# Replacements on a two-helix minibinder against a cyanobacterial transposase

This binding site poses two chemical problems at once. Part of it is a strand surface rich in aromatic and aliphatic side chains, which calls for greasy contact. Beside that lies a helix studded with lysines and arginines, which calls for negative charge. A small binder has to serve both without putting the wrong chemistry on either.

The target is a transposase from Cyanophyceae, and the sequence shown may be one domain of it. The structures are computed models, and the direction of every binding change is likewise a computational prediction that no measurement has confirmed.

Target sequence: MVSLLKPRKLVIRESKISYKSSEIHPLGRFVTEEAVCLKFKIKFEDIYVVECWRYVVYVHGKGLSKFVSYADFPPIIGVAPPTASEIAKWRRRWLKQHHFINRKQAPRWWARFFAIQFDKSIEEKFLHEWGKLIGLIKFAFHEEILQQLRNCYRHNKELLEVPS

Starting binder, 63 residues: MDDEDEKLEKIFRMMDDFNKEIDEIRKKAKKSSGEFDEEEFEEELEEILERFDKFFEEFEENE

Modelled complex:
């Protein structure tokens, strides 16, 4: 029938991240579908588009239309560790965004997000880079969350040190 | 860097304002029966997104 792919169903392999500015935002590399799924408790297929504007991110999906800050996305290692400049820019936005509430307001899904990254780290050097990253952004975490992350990091480090 | 700080504050206020409007139209589209009027929601959402686009264009032009 002619009812072509009218639903917003996207090609399975294509990224749902859309850049809406000629210049990629310095923190744009932290915007990932995995983070969107965890933040909003939705599946990958429920993301219709994540629009990266010059100063803000717009997330559109099933039951979801919301503008968020680039700092709402936790920094990641990615292809290469974030530079000091990228962390400083992230910190500046985070602190500005939370200046009238407790600055240790990193949401609980960050703990799961980073735990997943530790579990994916198959070499000690990658796990170490994630640990360093947590250290750089620990000011944003409640102490209980930091302790959970320390325990998870130690557990994964011990697994990597055990002979196979 | 007072100029960049003013820009960030403006962006965060704009984000908060638009998100509040989206929340309100989402509540408005949700009927007492539990049904959700997607057509009403999308029509109002498009109006909000148009204002966002205009705000962004004006913001970039002042650079």
């Amino acid at each position: 029938m002619v009812s072509l792919l009218k639903p917003r169903k996207l090609v399975i392999r294509e990224s749902k991240i859309s850049y809406k500015s000629s210049e990629i935002h310095p923190l744009g590399r932290f915007v990932t579908e995995e983070a969107v799924c965890l933040k909003f408790k939705i599946k990958f297929e429920d993301i219709y588009v994540v629009e990266c504007w010059r100063y803000v991110v717009y997330v559109h999906g099933k039951g979801l239309s919301k503008f968020v800050s680039y700092a709402d996305f936790p920094p990641i290692i990615g292809v290469a560790p974030p530079t000091a400049s990228e962390i400083a820019k992230w910190r500046r936005r985070w602190l500005k965004q939370h200046h009238f509430i407790n600055r240790k307001q990193a949401p609980r899904w960050w703990a799961r997000f980073f735990a997943i990254q530790f579990d994916k780290s198959i070499e000690e050097k990658f796990l170490h880079e994630w640990g360093k990253l947590i250290g750089l952004i620990k000011f944003a975490f409640h102490e209980e969350i930091l302790q959970q992350l320390r325990n998870c990091y130690r557990h994964n480090k011990e697994l990597l040190e055990v002979p196979s | 860097m007072d100029d960049e700080d003013e820009k960030l504050e403006k962006i965060f206020r704009m984000m908060d304002d638009f998100n509040k409007e989206i929340d309100e139209i989402r509540k408005k589209a949700k009927k007492s029966s539990g049904e959700f009027d997607e057509e009403e929601f999308e029509e109002e959402l498009e109006e909000i997104l148009e204002r966002f686009d205009k705000f962004f264009e004006e913001f970039e032009e002042n650079e």

On the target, Trp53, Tyr55, Val56, Tyr58, Phe67 and Val68 form the greasy part, while Lys89, Arg92, Arg93 and Lys96 form the basic helix. In the starting binder, helix 1 spans both regions: its early acids face the basic helix, and Met15, Phe18 and Ile22 lie on the strands. Helix 2 adds Leu45, Leu49, Phe52 and Phe56. This design is the first current lead.

## Trial 1: Met1→Phe + Arg26→Met

Trial 1 makes Met1→Phe + Arg26→Met, and predicted binding is weaker. The lead stays. In the binder's opening loop, the backbone of Met1 hydrogen-bonds to target Arg92; Phe1 only brushes that residue. Arg26, late in helix 1, has slight contact with Gly63, Leu64 and Ser65, and so does Met26. The lost hydrogen bond may contribute, but the pair is not separated.

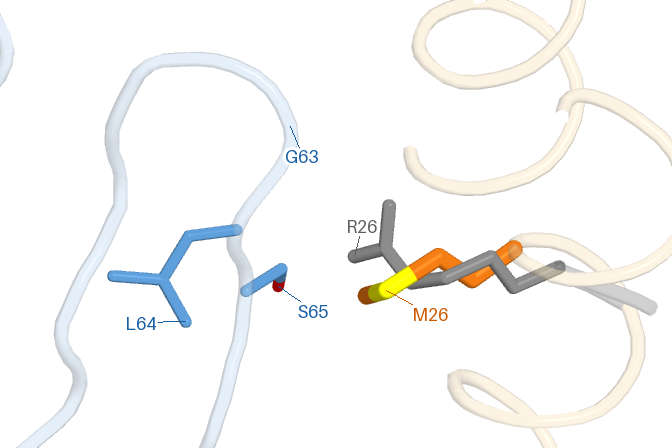
Close-up of Arg26→Met near target Gly63, Leu64 and Ser65, with the old side chain gray, the new one orange and the target blue. These views use one predicted model apiece and draw its polar contacts as dashes; the text goes by what most predictions agree on, which may be fewer bonds.

## Trial 2: Met15→Lys

The single replacement Met15→Lys, mid-helix 1, is predicted to improve binding, and it becomes the current lead. Met15 lies against target Val56, Phe67, Val68 and Ser69. Lys15 keeps all but the Ser69 contact, and binder Asp2 gains a salt bridge with Arg92. A likely reason is that lysine's long carbon chain can still cover a greasy surface while its charge stays in water.

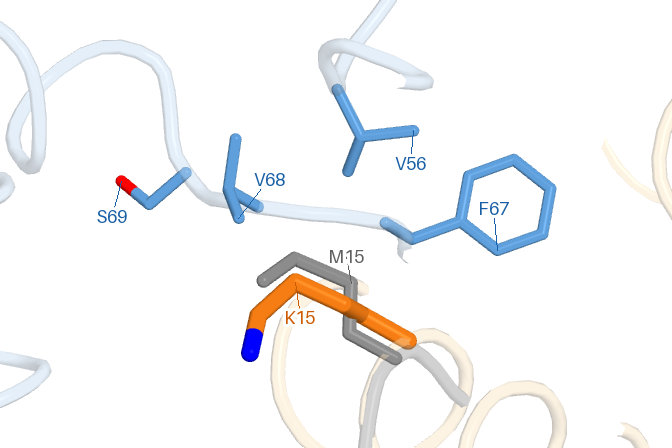
Close-up of Met15→Lys beside target Val56, Phe67, Val68 and Ser69.

## Trial 3: Lys7→His + Ile11→Leu

With Lys7→His + Ile11→Leu, both in helix 1, predicted binding is much weaker, so the lead is kept. Lys7 both touches and hydrogen-bonds to target Tyr55; His7 only touches it. Leu11 keeps Ile11's contact with Tyr55 and adds Val56. Elsewhere, Asp2 loses its salt bridge with Arg92, and Leu8 loses contact with Arg92 and Arg93. The local changes look small for so large a drop, and the two replacements cannot be told apart.

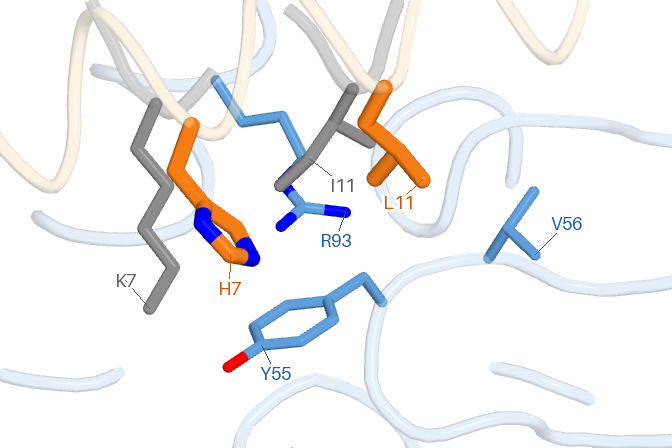
Close-up of Lys7→His and Ile11→Leu with target Tyr55, Val56 and Arg93.

## Trial 4: Asp5→Tyr + Glu60→Asn

Asp5→Tyr + Glu60→Asn is predicted to be severely damaging, and neither replacement is carried forward. In helix 1, Asp5 forms salt bridges with target Arg92 and Lys96, which Tyr5 merely grazes. In helix 2, Glu60 pairs with Arg54, whereas Asn60 has no lasting contact. New hydrogen bonds from Arg26 and Glu42 do not compensate. The probable cause is the loss of negative charge facing basic residues, though the shares of the two sites are unknown.

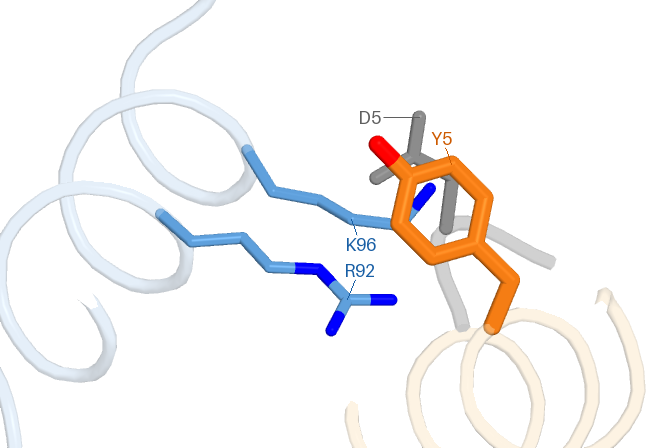
Close-up of Asp5→Tyr facing target Arg92 and Lys96.

## Trial 5: Asp5→Tyr + Glu9→Gln

Asp5→Tyr returns, now with Glu9→Gln one helical turn along. The pair is expected to hurt binding badly, and the lead is unchanged. Asp5 pairs with target Arg92 and Lys96, and Glu9 with Lys96. The model cannot place the variant reliably, so its new contacts cannot be read. Removing two negative charges opposite a basic helix is a plausible reason.

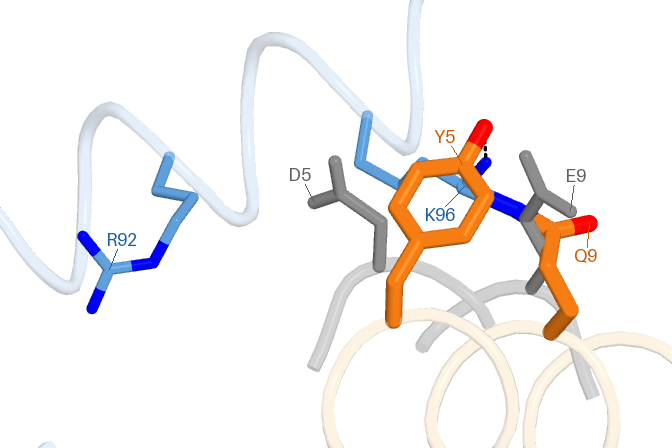
Close-up of Asp5→Tyr and Glu9→Gln near target Arg92 and Lys96.

## Trial 6: Arg26→Glu + Glu63→Leu

For Arg26→Glu + Glu63→Leu, predicted binding is weaker, and the lead stays. Arg26 has only slight contact with target Gly63, Leu64 and Ser65, and Glu26 has none that lasts. At the binder's tail, residue 63 holds no steady contact before or after. Glu60 even gains a hydrogen bond to Tyr55. These contacts do not explain the result.

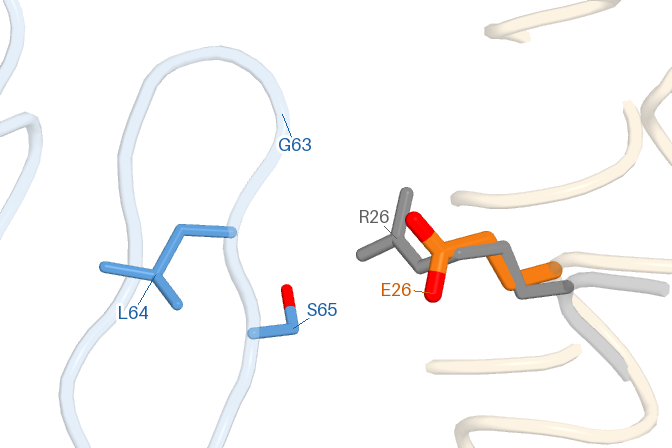
Close-up of Arg26→Glu near target Gly63, Leu64 and Ser65.

## Trial 7: Glu4→Asp + Leu8→Glu

Glu4→Asp + Leu8→Glu, both early in helix 1, is predicted to be advantageous, and the pair joins the current lead. Glu4 rests on target Arg92; Asp4 instead forms a salt bridge with Arg54 and a hydrogen bond to Tyr55. Leu8 lies among Arg92, Arg93 and Lys96. Glu8 pairs with Lys89 and Arg93 and hydrogen-bonds to His25. An acid probably suits this basic surface better than leucine does, but the trial does not divide the credit.

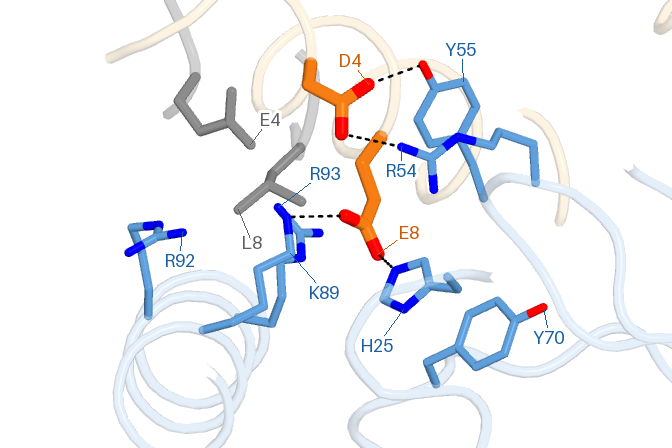
Close-up of Glu4→Asp and Leu8→Glu among target residues including His25, Arg54, Tyr55, Lys89 and Arg93.

## Trial 8: Leu49→Val + Glu63→Asn

Predicted binding is stronger with Leu49→Val + Glu63→Asn, and both are carried forward. In helix 2, Leu49 touches target Tyr58 and Phe67; Val49 keeps both and reaches Trp53. Residue 63 again has no steady contact in either form. Asp53 gains a salt bridge with Lys20, and Glu60 one with Arg54. Valine may simply fit well between the aromatic rings, although the pairing leaves its own effect unproven.

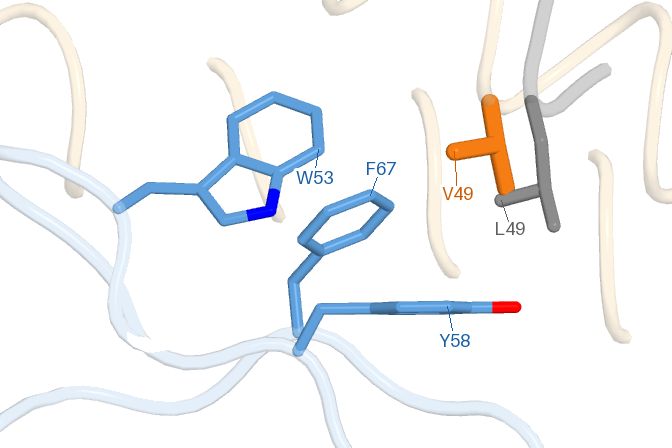
Close-up of Leu49→Val against target Trp53, Tyr58 and Phe67.

## Trial 9: Asp5→Glu

Asp5→Glu, alone, is predicted to be tolerated, with binding about the same; the lead keeps Asp5. Asp5 now forms salt bridges with target Lys89 and Arg92, and Glu5 retains only the one with Arg92. Asp53 also loses its packing on Lys20. The negative charge survives the replacement, which may be why little changes.

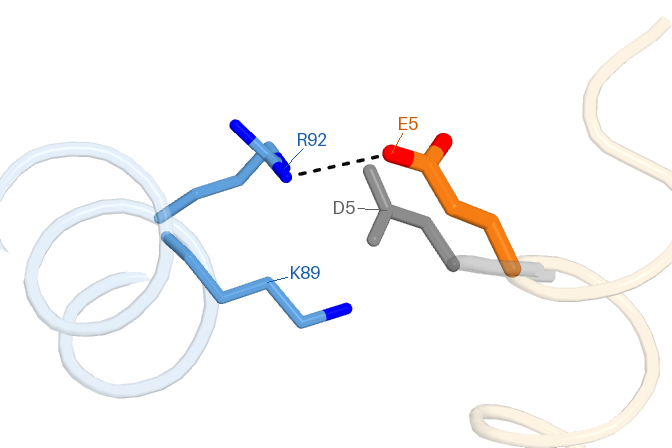
Close-up of Asp5→Glu near target Lys89 and Arg92.

## Trial 10: Leu45→Glu + Phe52→His

Leu45→Glu + Phe52→His, both in helix 2, is predicted to impair binding severely, so the lead remains. Leu45 lies on target His60 and Ser65, and Glu45 hydrogen-bonds to both. Phe52 covers Trp53 and Phe67, whereas His52 has no lasting contact. Losing a greasy ring from an aromatic patch is a likely contributor, but Leu45→Glu may matter too.

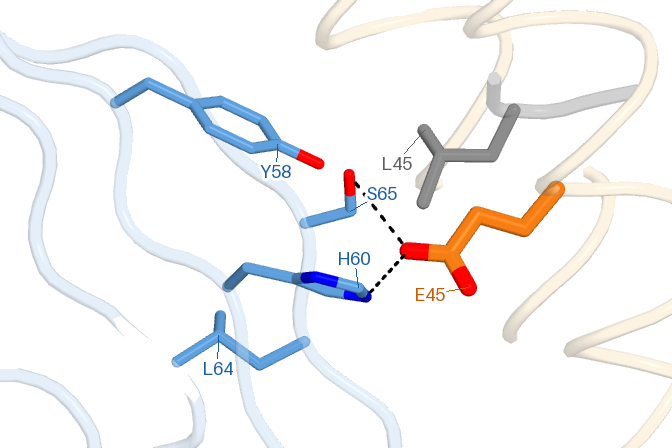
Close-up of Leu45→Glu with target Tyr58, His60, Leu64 and Ser65.

## Trial 11: Glu8→Arg

Glu8→Arg, a lone replacement, is predicted to be highly damaging, and Glu8 stays. Glu8 forms a salt bridge with target Lys89, hydrogen-bonds to His25 and touches Tyr55 and Arg93. No trustworthy placement emerges for the variant. Repulsion between Arg8 and the basic target residues is the natural inference.

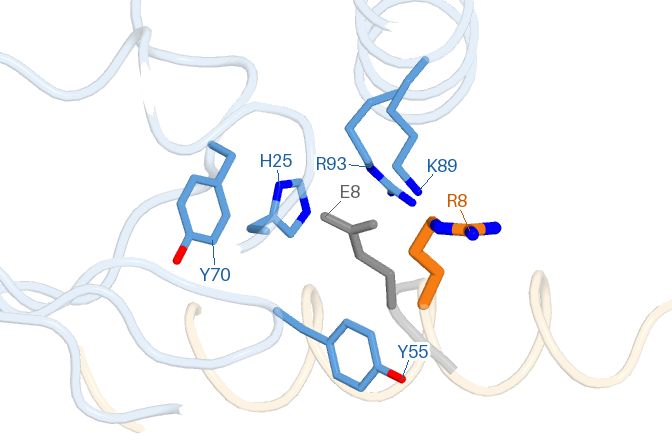
Close-up of Glu8→Arg, laid onto the earlier design's pose, with target His25, Tyr55, Tyr70, Lys89 and Arg93.

## Trial 12: Ile22→Tyr + Phe52→Pro

Under Ile22→Tyr + Phe52→Pro, predicted binding is far weaker, and the lead is untouched. Ile22, in helix 1, lies on target Ser65 and Phe67; Phe52 lies on Trp53 and Phe67. The variant's pose is too uncertain to show what replaces these contacts. Proline commonly disrupts helices, so it may disturb helix 2, but the larger Tyr22 is not cleared of blame.

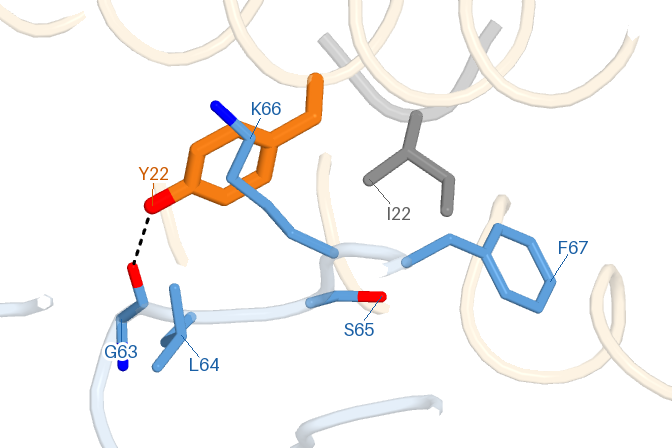
Close-up of Ile22→Tyr near target Gly63, Leu64, Ser65, Lys66 and Phe67.

## Trial 13: Glu8→Lys

Glu8→Lys is expected to hurt binding greatly, and the lead keeps its glutamate. The contacts at stake are those with target His25, Tyr55, Lys89 and Arg93. Again the modelled pose is unreliable. Lysine, like arginine, would set positive charge against positive charge, which probably accounts for the drop.

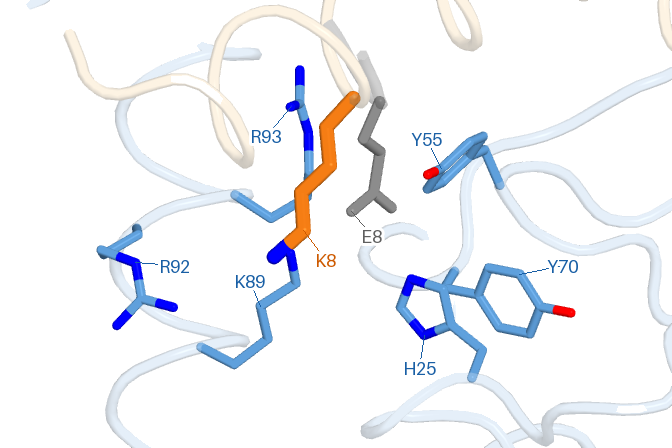
Close-up of Glu8→Lys, laid onto the earlier design's pose, with target residues including His25, Tyr55, Lys89, Arg92 and Arg93.

## Trial 14: Asp4→Phe + Glu42→Asn

Asp4→Phe + Glu42→Asn is predicted to impair binding, and the lead stands. Asp4 gives up its salt bridge with target Arg54 and hydrogen bond to Tyr55; Phe4 instead lies across His25, Pro26, Arg54, Tyr55 and Lys89. In helix 2, Glu42 hydrogen-bonds to His60, which Asn42 hardly meets. More greasy contact evidently does not make up for the polar contacts lost across the pair.

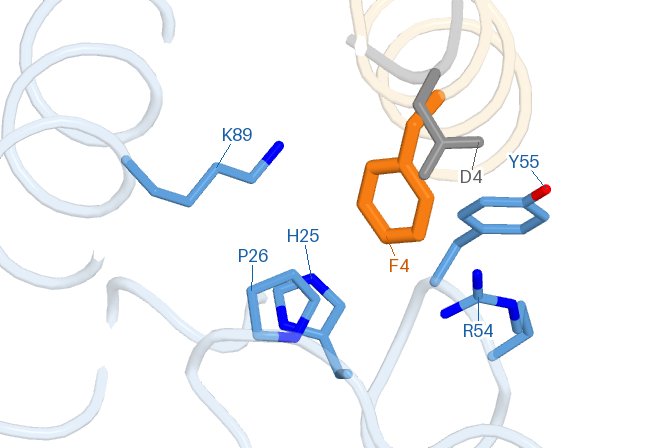
Close-up of Asp4→Phe among target His25, Pro26, Arg54, Tyr55 and Lys89.

## Trial 15: Glu9→Gln + Phe52→Tyr

Glu9→Gln + Phe52→Tyr is predicted to be severely damaging, so neither is kept. Glu9 now pairs with target Arg93, and Phe52 covers Trp53 and Phe67. With no dependable pose, the new contacts stay unknown. Gln9 removes a charge and Tyr52 adds a polar group to a greasy patch; either could be costly.

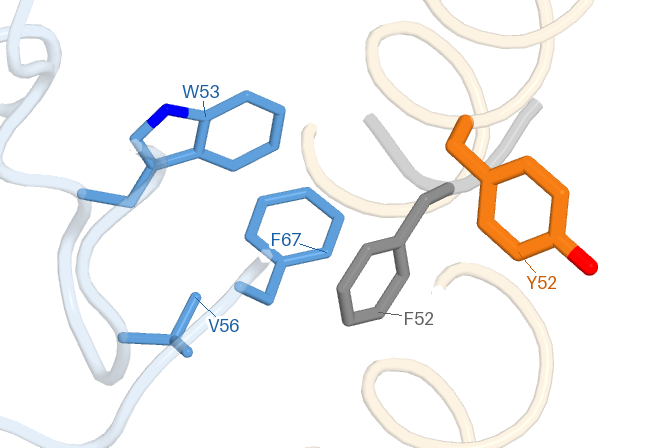
Close-up of Phe52→Tyr near target Trp53, Val56 and Phe67.

## Trial 16: Lys15→Tyr + Phe56→Leu

Predicted binding is weaker with Lys15→Tyr + Phe56→Leu, and the lead is retained. Tyr15 keeps Lys15's contacts with target Val56, Phe67 and Val68, and its side chain hydrogen-bonds to the backbone of Ser69. Leu56, in helix 2, still touches Trp53 but loses Arg54 and Tyr55. Asp53 also loses its salt bridge with Lys20. The smaller Leu56 may cover too little, though the trial cannot isolate it.

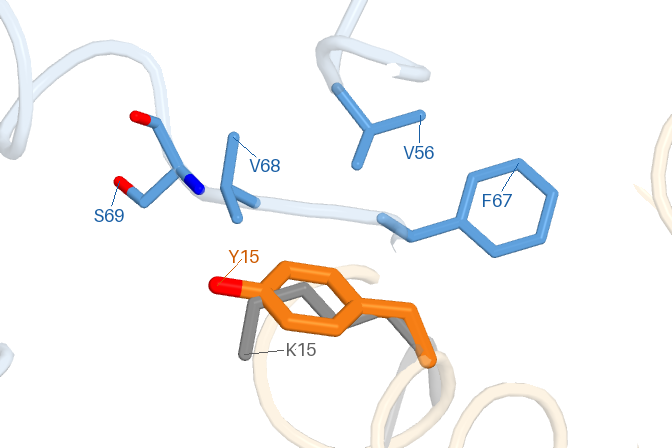
Close-up of Lys15→Tyr beside target Val56, Phe67, Val68 and Ser69.

## Trial 17: Asn19→Arg + Phe52→Tyr

Asn19→Arg + Phe52→Tyr is expected to hurt binding strongly, and the lead does not change. The side chain of Asn19, in helix 1, hydrogen-bonds to the backbone of target Phe67, a residue Phe52 also touches. The model settles on no clear pose for the variant. The longer, charged Arg19 may not fit where asparagine does, but Tyr52 confounds the reading.

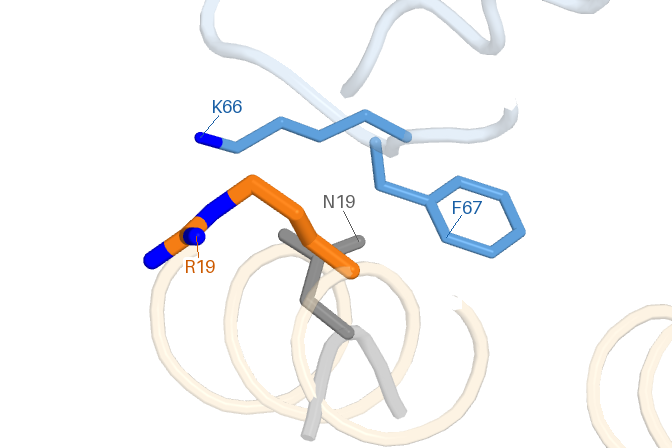
Close-up of Asn19→Arg, laid onto the earlier design's pose, with target Lys66 and Phe67.

## Trial 18: Phe56→Glu

Phe56→Glu, by itself, leaves predicted binding essentially unchanged, and the lead keeps Phe56. Glu56 still touches target Trp53, Arg54 and Tyr55, and its side chain adds a hydrogen bond to the backbone of Tyr55. Asp4 loses its packing on Tyr55. Glutamate's negative charge near Arg54 may offset the loss of the ring.

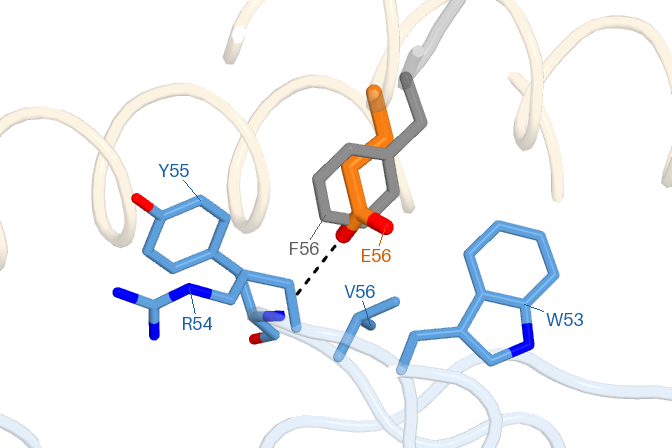
Close-up of Phe56→Glu near target Trp53, Arg54, Tyr55 and Val56.

## Trial 19: Asp4→Asn

Asp4→Asn is predicted to be tolerated, with no clear gain or loss, so Asp4 remains. Asn4 still touches target Tyr55 but gives up the hydrogen bond to it and the salt bridge with Arg54. Glu60 also pairs with Arg54, which may soften the loss of charge here.

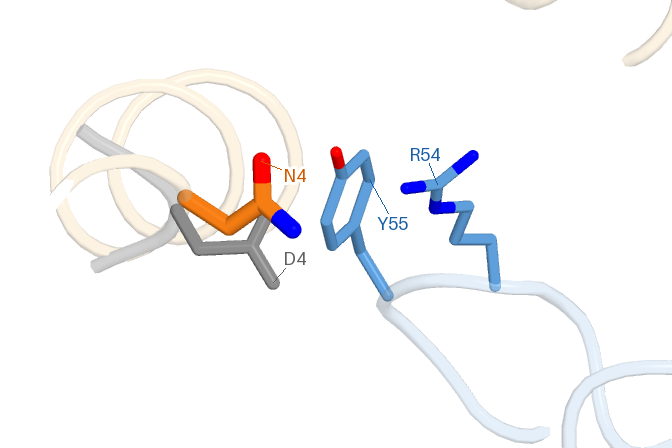
Close-up of Asp4→Asn near target Arg54 and Tyr55.

## The best design

The overall best is the lead set in trial 8. It carries Glu4→Asp, Leu8→Glu, Met15→Lys, Leu49→Val and Glu63→Asn, and its predicted binding is much stronger than the starting design's.

Final binder: MDDDDEKEEKIFRMKDDFNKEIDEIRKKAKKSSGEFDEEEFEEELEEIVERFDKFFEEFEENN

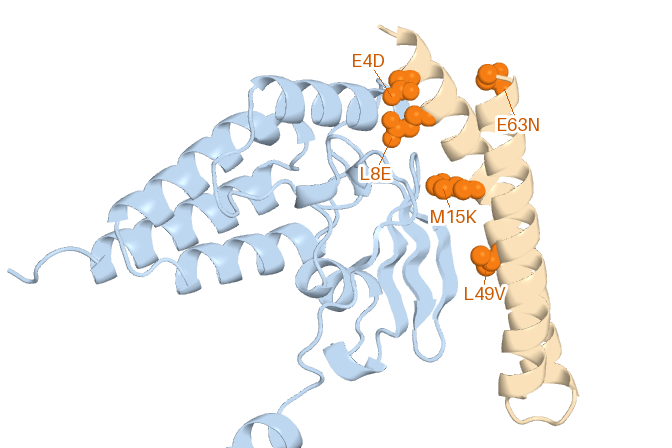
The whole final complex, with the target pale blue, the binder pale orange and the side chains that differ from the start shown as orange spheres.

## What this target wants from a binder

The predictions favor negative charge early in helix 1, facing the target's Lys89, Arg92 and Arg93. Position 8 gives the clearest lesson: glutamate suits it, and arginine or lysine alone is heavily penalized. Position 5 accepts aspartate or glutamate; tyrosine appears only in poor pairs. Glu9 looks worth keeping, though its glutamine variants were never tested alone. Position 4 is more forgiving, since asparagine is tolerated.

In the middle of helix 1, lysine at position 15 is favored over methionine against Val56, Phe67 and Val68. Asn19 and Ile22 are best left in place, with the caution that their replacements were always paired with a change at Phe52.

In helix 2, Phe52 covers Trp53 and Phe67. Histidine, proline and tyrosine there all came in strongly disfavored pairs, so a greasy aromatic is the safer choice. Valine at 49 sits in a favored pair. Position 56 tolerates glutamate, so an aromatic ring is not essential there.

The main things to avoid are positive charge at position 8 and, more tentatively, polar side chains or proline at position 52.